User: Here are the two sequences, with residues numbered sequentially along each chain.
Target, putative mRNA interferase YoeB from bacteria: MYEIEFSKEAVKHVLLMRKSSPQLFKKLEKLLDELREHPYTGTGHPEQLRYLEGVWSRQLDKKNRIRYMVNETTVIVFIISAWGHYDDK
Starting antibody, VH and VL: VH: QVQLQESGPGLVKPSQTLSLSCTVSGGSVSSPKYYWSWIRQYPGKGLEWIGYIRYRGRTNYNPSLKSRITISQHTSENQFSLKLNSVTVADTAVYYCARHPDIYTDERDAGIWGQGTMVTVSS VL: QSVLTQPPSASGSPGQSVTISCTGTSSDVDDMDLISWYQHHPGKAPKLIISEGDFRQSGVPDRFSGSKSGNTASLTVSGLQAEDEAEYYCSSSFEPYIWVFGGGTKLTVL

Computed backbone of the complex, before any changes:
Amino acid sequence: MYEIEFSKEAVKHVLLMRKSSPQLFKKLEKLLDELREHPYTGTGHPEQLRYLEGVWSRQLDKKNRIRYMVNETTVIVFIISAWGHYDDK
Amino acid sequence: QVQLQESGPGLVKPSQTLSLSCTVSGGSVSSPKYYWSWIRQYPGKGLEWIGYIRYRGRTNYNPSLKSRITISQHTSENQFSLKLNSVTVADTAVYYCARHPDIYTDERDAGIWGQGTMVTVSS
Amino acid sequence: QSVLTQPPSASGSPGQSVTISCTGTSSDVDDMDLISWYQHHPGKAPKLIISEGDFRQSGVPDRFSGSKSGNTASLTVSGLQAEDEAEYYCSSSFEPYIWVFGGGTKLTVL
Repeated sequence: MYEIEFSKEAVKHVLLMRKSSPQLFKKLEKLLDELREHPYTGTGHPEQLRYLEGVWSRQLDKKNRIRYMVNETTVIVFIISAWGHYDDK
Repeated sequence: QVQLQESGPGLVKPSQTLSLSCTVSGGSVSSPKYYWSWIRQYPGKGLEWIGYIRYRGRTNYNPSLKSRITISQHTSENQFSLKLNSVTVADTAVYYCARHPDIYTDERDAGIWGQGTMVTVSS
Repeated sequence: QSVLTQPPSASGSPGQSVTISCTGTSSDVDDMDLISWYQHHPGKAPKLIISEGDFRQSGVPDRFSGSKSGNTASLTVSGLQAEDEAEYYCSSSFEPYIWVFGGGTKLTVL
């Protein structure tokens, strides 16, 4: 089972999401449960980003994505961001 | 209802190792939702965080104390423990164990502390 | 190496309002959005009363409120009662997962 860690920026995204969008926050919580067990498969169409080596993405909804890296040596999933700004297009 | 209770000797001689246990009831020390911390307060002074342990056994310690601290998980007893090496009179304090939720949970009310146990370091 | 600075004492008369400050040293003022407040009556366990800047815990009277402005978080206690006499600590646990406490403020109800 992987441990989840957050970047400082991702912490801010999660707290803003909890405050402003409870339904989206519940989706995030379920998706993090999946990442602990199987970081490369599951809901939200997991995919590697073509411009960021080693970075994975999953959809939270049509506007928001979670981006993360998986360190297999430390068994940690590192959440880079949890709120998409559409700037990765 | 989740409760935390500290246990261990109340008197420790200088240079010895202080050993405390925290027993968790009504919940699981193996829950991925929480940090399990030790905190202390010297009489008449403020609170000082000692360190935490996570459900997978990963620890993080206060840098000022790091060289002397070991926090361990004892899953079969639903406990976590603190060892503080080479104690001095400056380590005389009330020691608390506490549970703090991770930021990704909806349990914003989930901060829980034990009653505390007084540990005196004296020859 | 974050430091949270509180005044060592504060006081007010019953029915008045008192504000206790908690000032950080971080260059990122958003860190103050994550401040929690603890009430500590000597001889008892510290009690979490406010989390995440302004979220009041269950069972805590609504006369307790949290806020922030820039690099300073504040706890306001309105309608002071004798039972509010306690030590109050601010804390932060998110950078980089090190739990930091302020020095504490002794609130006296006159």
Where does the antibody sit?

Model: On a patch of mixed character. The target's first strand offers acids (E3, E5) beside F6, and its helices add a greasy strip (V11, V14, L15), bases (K8, K12, R18, K19) and, further along, F25, E29, L32, D33 and R36. In the starting design, VH R58 forms salt bridges with E3 and E5, VH I103 sits against F6, V11 and V14, and VL D28 and D31 pair with K12 and K8. All structures and outcomes discussed here come from a structure prediction model; none was measured.

User: The first trial joins VH Y35F/T105S/D106S with VL D33E. How does it fare?

Model: This set is predicted to improve binding, so all four replacements enter the working design. In CDR-H3, D106 lies against target F25, whereas S106 only grazes E29. S105 keeps the backbone hydrogen bond to R18 that T105 makes. In CDR-L1, E33 gains contact with K12, though neighbouring D28 loses its salt bridge there. F35 touches no target residue, as Y35 did not. VH K33 now pairs with E29; removing the acid at 106 may ease that region, but the trial cannot single out one replacement.

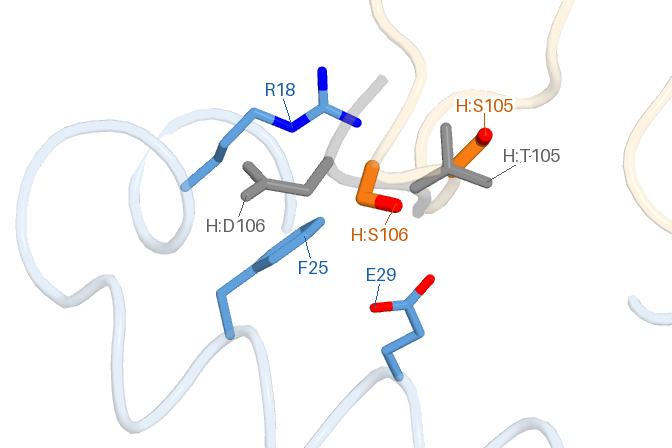
VH D106S and T105S near target R18, F25 and E29, with the old side chains in gray, the new ones in orange and the target's residues in blue. Throughout, dashed lines are the polar contacts of just the one model drawn; some don't hold up in repeat predictions, and the text doesn't count them.

User: Next, VH D102Y/I103P, both in CDR-H3?

Model: The pair is predicted to impair binding, and the working design stays as it was. I103 fills a greasy spot formed by F6, V11 and V14, and its backbone bonds to R18. P103 keeps only a faint touch on F6. Y102 gains a hydrogen bond to E29, but K33 loses its salt bridge to that same residue. The lost hydrophobic contact is a likely reason.

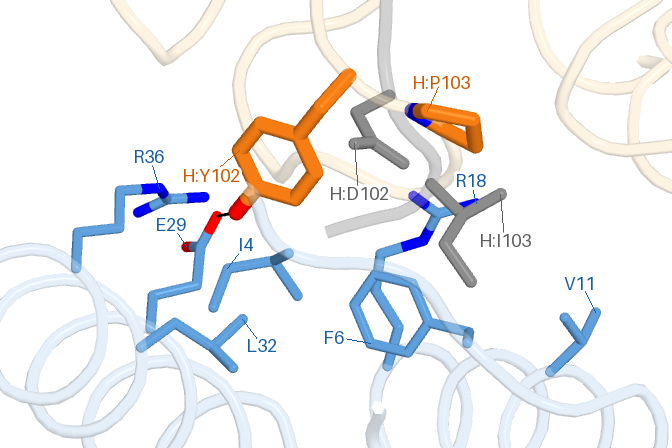
VH I103P and D102Y, with target residues including F6, V11, R18 and E29.

User: What about VH R58D/I103R?

Model: It is a much poorer predicted binder, and neither replacement is kept. R58, in CDR-H2, pairs with E3 and E5 and also rests on I76; D58 instead brings a negative charge near E3. R103 gives up F6, V11, V14 and the backbone bond to R18, touching L15 instead. Acid facing acid, and a charge replacing a greasy side chain, plausibly both hurt.

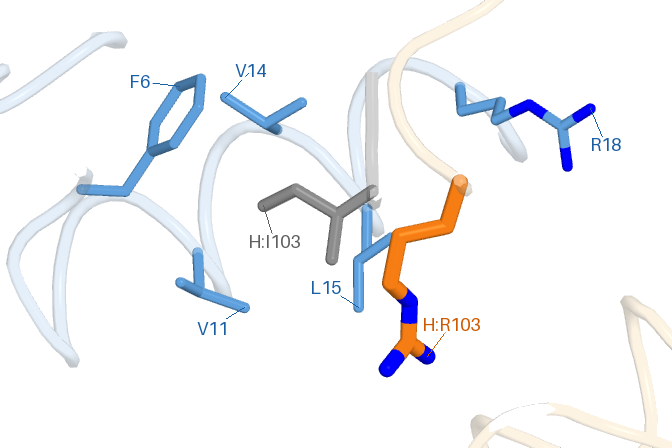
VH I103R beside target F6, V11, V14, L15 and R18.

User: And on the light chain, VL D28R/D54L?

Model: Together they are predicted to be tolerated, ranking about level with the working design, which is left unchanged. D28 forms a salt bridge with K8, while R28 places a positive charge near that lysine. D54 pairs with K19; L54 hardly reaches it. Those losses alone would suggest harm. VH Y55 gains a hydrogen bond to the backbone of M1, which may offset some of it, but the contacts don't settle the matter.

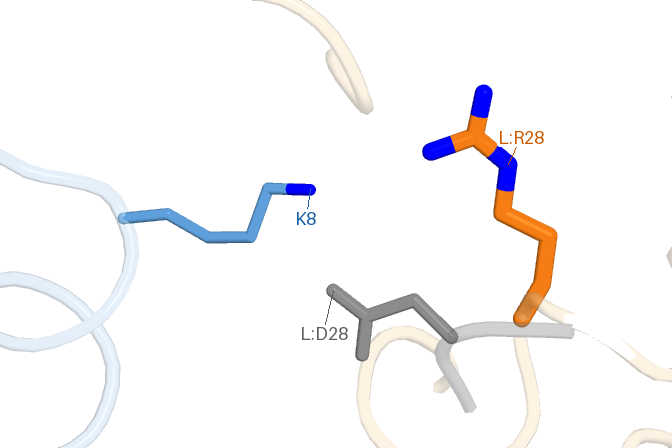
VL D28R close to target K8.

User: Now VH K33R/R58K, which swaps one base for another at each position?

Model: The trial ranks lower in the predictions, so K33 and R58 remain. R33, in CDR-H1, keeps the salt bridges to E29 and D33 but also comes close to the positively charged R36. K58 holds E5 yet loses E3 and the contact with I76. Conserving charge therefore doesn't conserve the contacts, and the shorter reach of lysine at 58 may contribute.

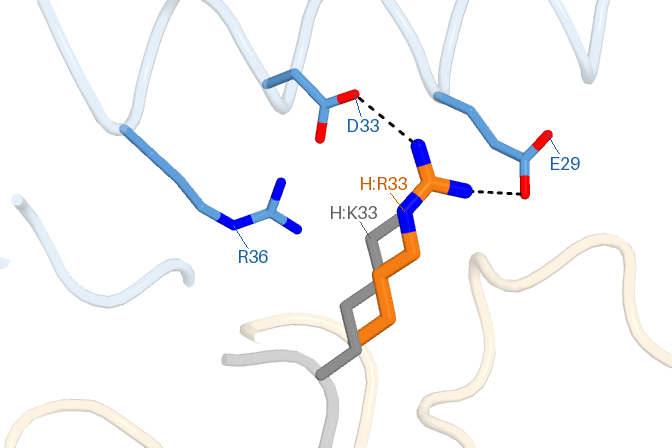
VH K33R among target E29, D33 and R36.

User: Does more aromatic surface help, as in VL L34F/Y97W?

Model: No, this pair is predicted to be damaging, and the working design stands. L34 touches V11 and L15; F34 trades V11 for L16. In CDR-L3, Y97 rests on E5 and hydrogen-bonds to the backbone of F6, whereas W97 moves to V11 and loses both. VL D31 also gives up its salt bridge to K8. The bulkier rings may disturb neighbouring contacts.

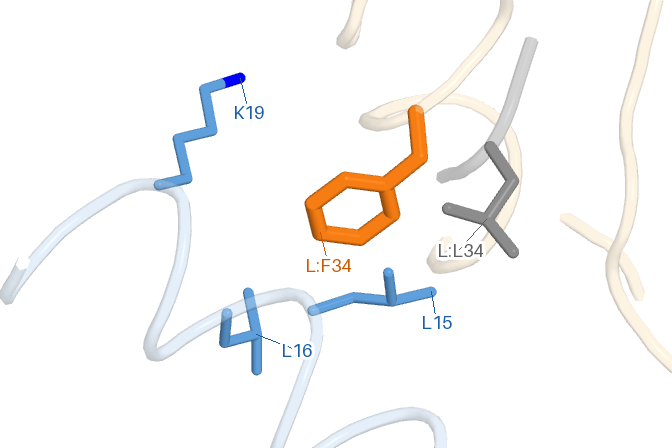
VL L34F near target L15, L16 and K19, with the old binder laid onto the new pose.

User: What happens with VH R56T/VL V29P?

Model: This is a better predicted binder, and both replacements join the working design. R56, in CDR-H2, has a salt bridge with E3, contact with V75 and a hydrogen bond to the backbone of M1. T56 keeps just E3, through a hydrogen bond and direct contact. VH R54 then gains a salt bridge with E3, perhaps because the smaller neighbour leaves it room. Residue 29 of VL makes no target contact either way, so its share is unclear.

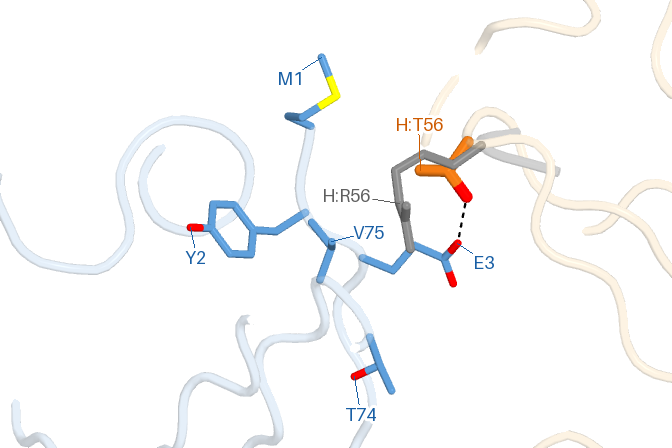
VH R56T near target M1, Y2, E3, T74 and V75.

User: And VH P32A/Y34V in CDR-H1?

Model: The two are predicted to be advantageous together and are carried forward. A32 keeps the contact with R36 that P32 has, and position 34 touches no target residue before or after. Elsewhere, Y104 gains contact with E29 while Y55 loses E3. These modest shifts don't clearly explain the gain.

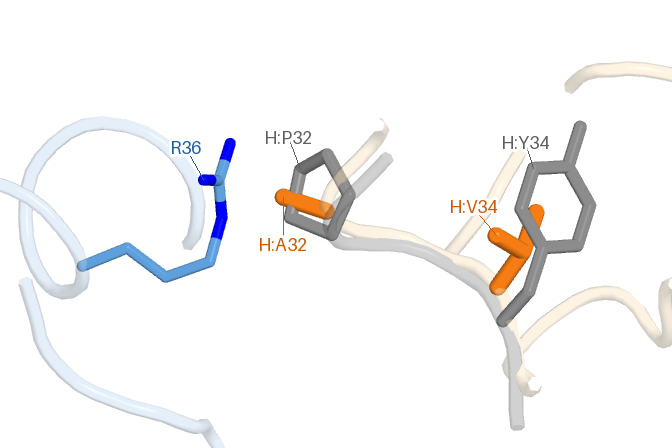
VH P32A and Y34V, with target R36.

User: Next comes a wider set, VH R54T with VL D30E/D31L/F55N?

Model: Binding is predicted to be strongly impaired, and all four are dropped. D30 pairs with K12, but E30 only skims L16. L31 touches K12 and cannot replace D31's salt bridge to K8. N55 loses contact with R18, while T54 still hydrogen-bonds to E3. VL D28 and E95 form new salt bridges to K12 and K8, so the light chain's charges are rearranged rather than simply lost. Disruption of the original acid–base pairs is a reasonable suspect.

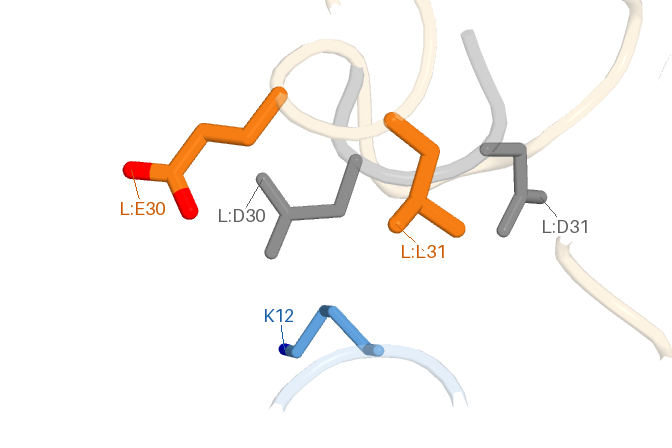
VL D30E and D31L near target K12, with the old binder laid onto the new pose.

User: VH S31A/G111D involves residues away from the target. Does it matter?

Model: It ranks far lower in the predictions, so S31 and G111 stay. Neither position touches the target before or after. Even so, K33 loses its salt bridge with E29, Y55 its hydrogen bond to the backbone of Y2, and I103 its contact with V11. An indirect effect on the loops is possible, but the contacts don't show its cause.

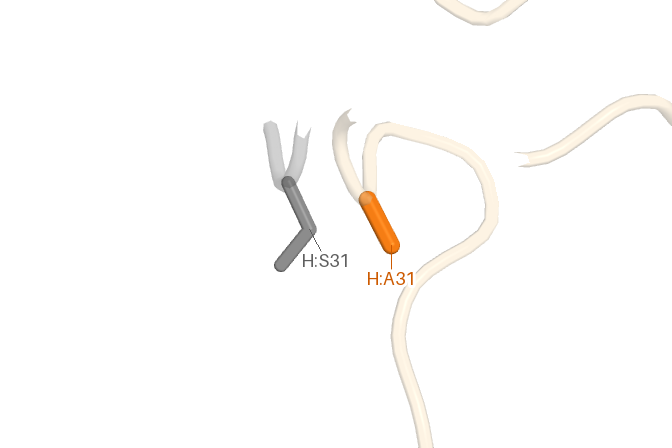
VH S31A, with no target residue close enough to be drawn.

User: How about VH I103L/Y104W, at the centre of CDR-H3?

Model: The pair is predicted to be severely damaging, and the working design is unchanged. The antibody shifts on the target. L103 keeps F6 but loses V11, V14, L15 and the backbone bond to R18. W104 takes over much of that greasy strip, giving up Y104's hydrogen bond to R36 and its contacts with I4, E29 and L32. The larger aromatic ring may displace its neighbour.

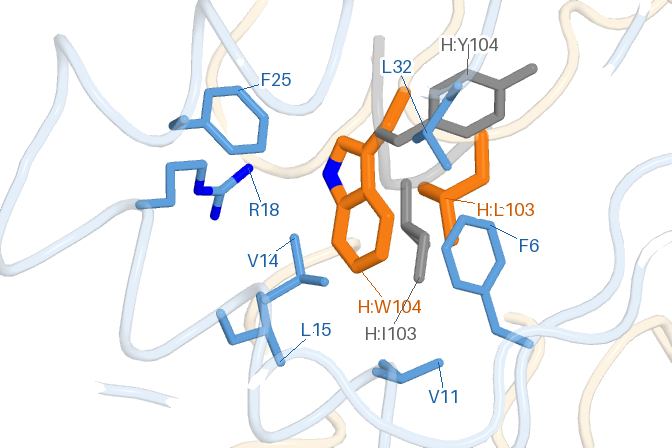
VH Y104W and I103L, with target residues including F6, V11, V14, L15 and F25.

User: Then VH Y55F with VL D28L/S51G/G53S?

Model: This is a far poorer predicted binder, and nothing is carried forward. F55 stays on M1 and adds contact with E3 and R36, but without a hydroxyl it cannot keep Y55's hydrogen bond to the backbone of Y2. L28 loses the salt bridge to K8, though VL E95 forms one. Positions 51 and 53 go from faint contact with R18 to none. Lost polar bonds may matter, but the four effects cannot be separated.

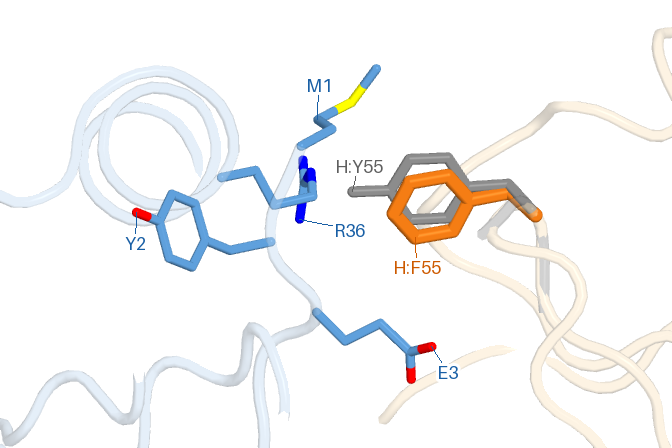
VH Y55F near target M1, Y2, E3 and R36.

User: Can greasy side chains stand in for charged ones, as in VH R58I with VL D30F/E33L/F55W?

Model: As a set they are predicted to be neutral, and the working design is retained. I58 loses the salt bridges to E3 and E5 but still rests on E3 and I76. F30 leaves K12 for K8 and V11, L33 stays on K12, and W55 loses R18. Fresh hydrophobic contact may compensate for the missing charge pairs.

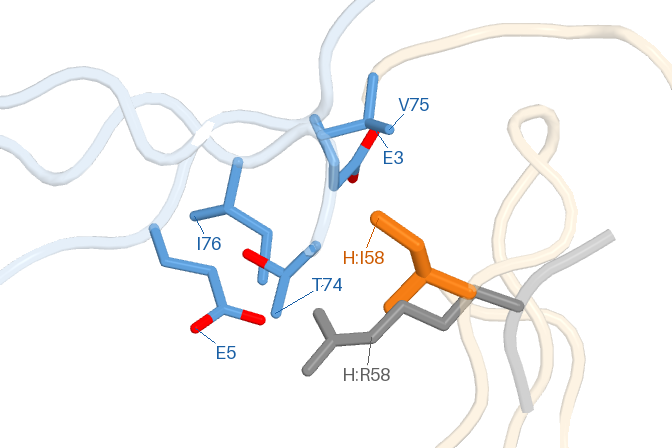
VH R58I beside target E3, E5, T74, V75 and I76.

User: What of VH I103F/S105V with VL E52W/Y97M?

Model: The combination is predicted to impair binding and is set aside. F103 still covers F6, V11, V14 and L15, but its backbone bond to R18 is gone. W52, in CDR-L2, touches L15 and R18, yet it too loses a backbone bond to R18. M97 no longer reaches E5, and V105 merely grazes E29. Greasy contact seems not to make up for the lost polar ones here.

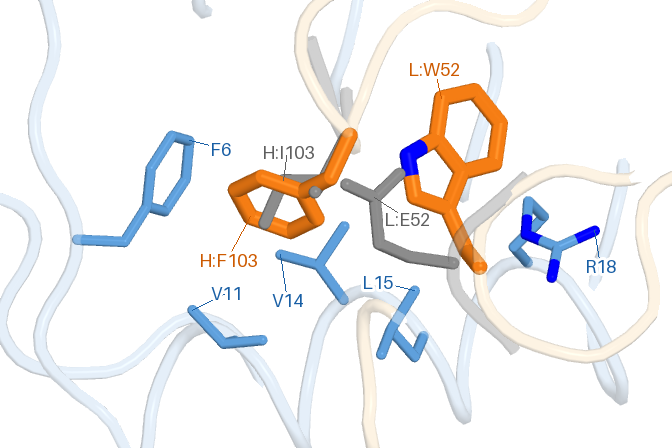
VH I103F and VL E52W around target F6, V11, V14, L15 and R18.

User: And VH R58V/VL Y97N?

Model: It ranks far lower in the predictions, leaving the working design in place. V58 loses E3, E5 and I76 altogether, and N97 loses E5. VL D54 also drops its salt bridge to K19. Valine is uncharged and smaller than arginine, which may explain the gap at 58, but the share of N97 is unknown.

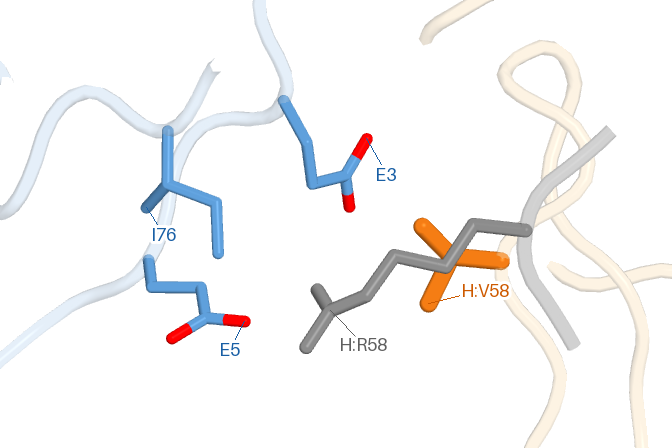
VH R58V beside target E3, E5 and I76.

User: Does VH R58V do better when paired with VL Q57P?

Model: This pairing is still predicted to be damaging, though less severely, and is not adopted. V58 now touches E3, without the salt bridges or I76. Position 57 makes no target contact in either form. Y55 loses its bond to the backbone of Y2, and VH R108 sits near the likewise positive R18. Weaker anchoring at 58 is a plausible reason.

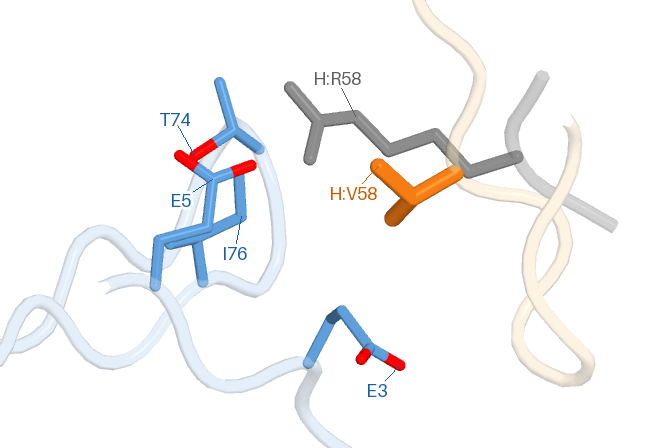
VH R58V near target E3, E5, T74 and I76.

User: Which design is best overall?

Model: The working design after the P32A/Y34V trial, predicted to be a far better binder than the start. It carries VH P32A/Y34V/Y35F/R56T/T105S/D106S and VL V29P/D33E.
Best design, VH and VL: VH: QVQLQESGPGLVKPSQTLSLSCTVSGGSVSSAKVFWSWIRQYPGKGLEWIGYIRYTGRTNYNPSLKSRITISQHTSENQFSLKLNSVTVADTAVYYCARHPDIYSSERDAGIWGQGTMVTVSS VL: QSVLTQPPSASGSPGQSVTISCTGTSSDPDDMELISWYQHHPGKAPKLIISEGDFRQSGVPDRFSGSKSGNTASLTVSGLQAEDEAEYYCSSSFEPYIWVFGGGTKLTVL

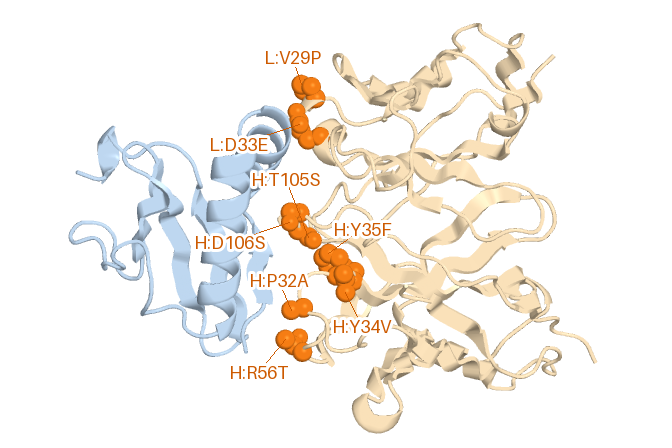
The whole final complex, with the target in pale blue, the binder in pale orange and the side chains that differ from the start as orange spheres.

User: So what does this target want from a binder?

Model: The predictions favor a greasy, well-fitted side chain at VH 103, against F6, V11, V14 and L15. Isoleucine outranks every trial containing proline, arginine, leucine or phenylalanine there, though each had a partner. Next to it, tyrosine at VH 104 combines ring contact with a hydrogen bond to R36; tryptophan appears only in a much poorer pair.

Facing E3 and E5, arginine at VH 58 is the safest choice. Aspartate, lysine and valine all sit in lower-ranked trials, but isoleucine is in one that ties, so charge may not be essential if contact is kept. Small, polar threonine suits VH 56, and tyrosine at VH 55 supplies a hydrogen bond that phenylalanine cannot. Lysine at VH 33 serves E29 and D33.

On the light chain, acids at 28, 30 and 31 suit K8 and K12, yet trials replacing 28 or 30 sometimes tie, so neither is strictly required. Tyrosine at VL 97 looks worth keeping, since tryptophan, methionine and asparagine all occur in poorer trials. Avoid acids facing E3, bulky swaps in tightly packed spots, and casual changes at VH 31 or 111, even though neither touches the target. Most replacements were tested together, so these remain leanings rather than rules.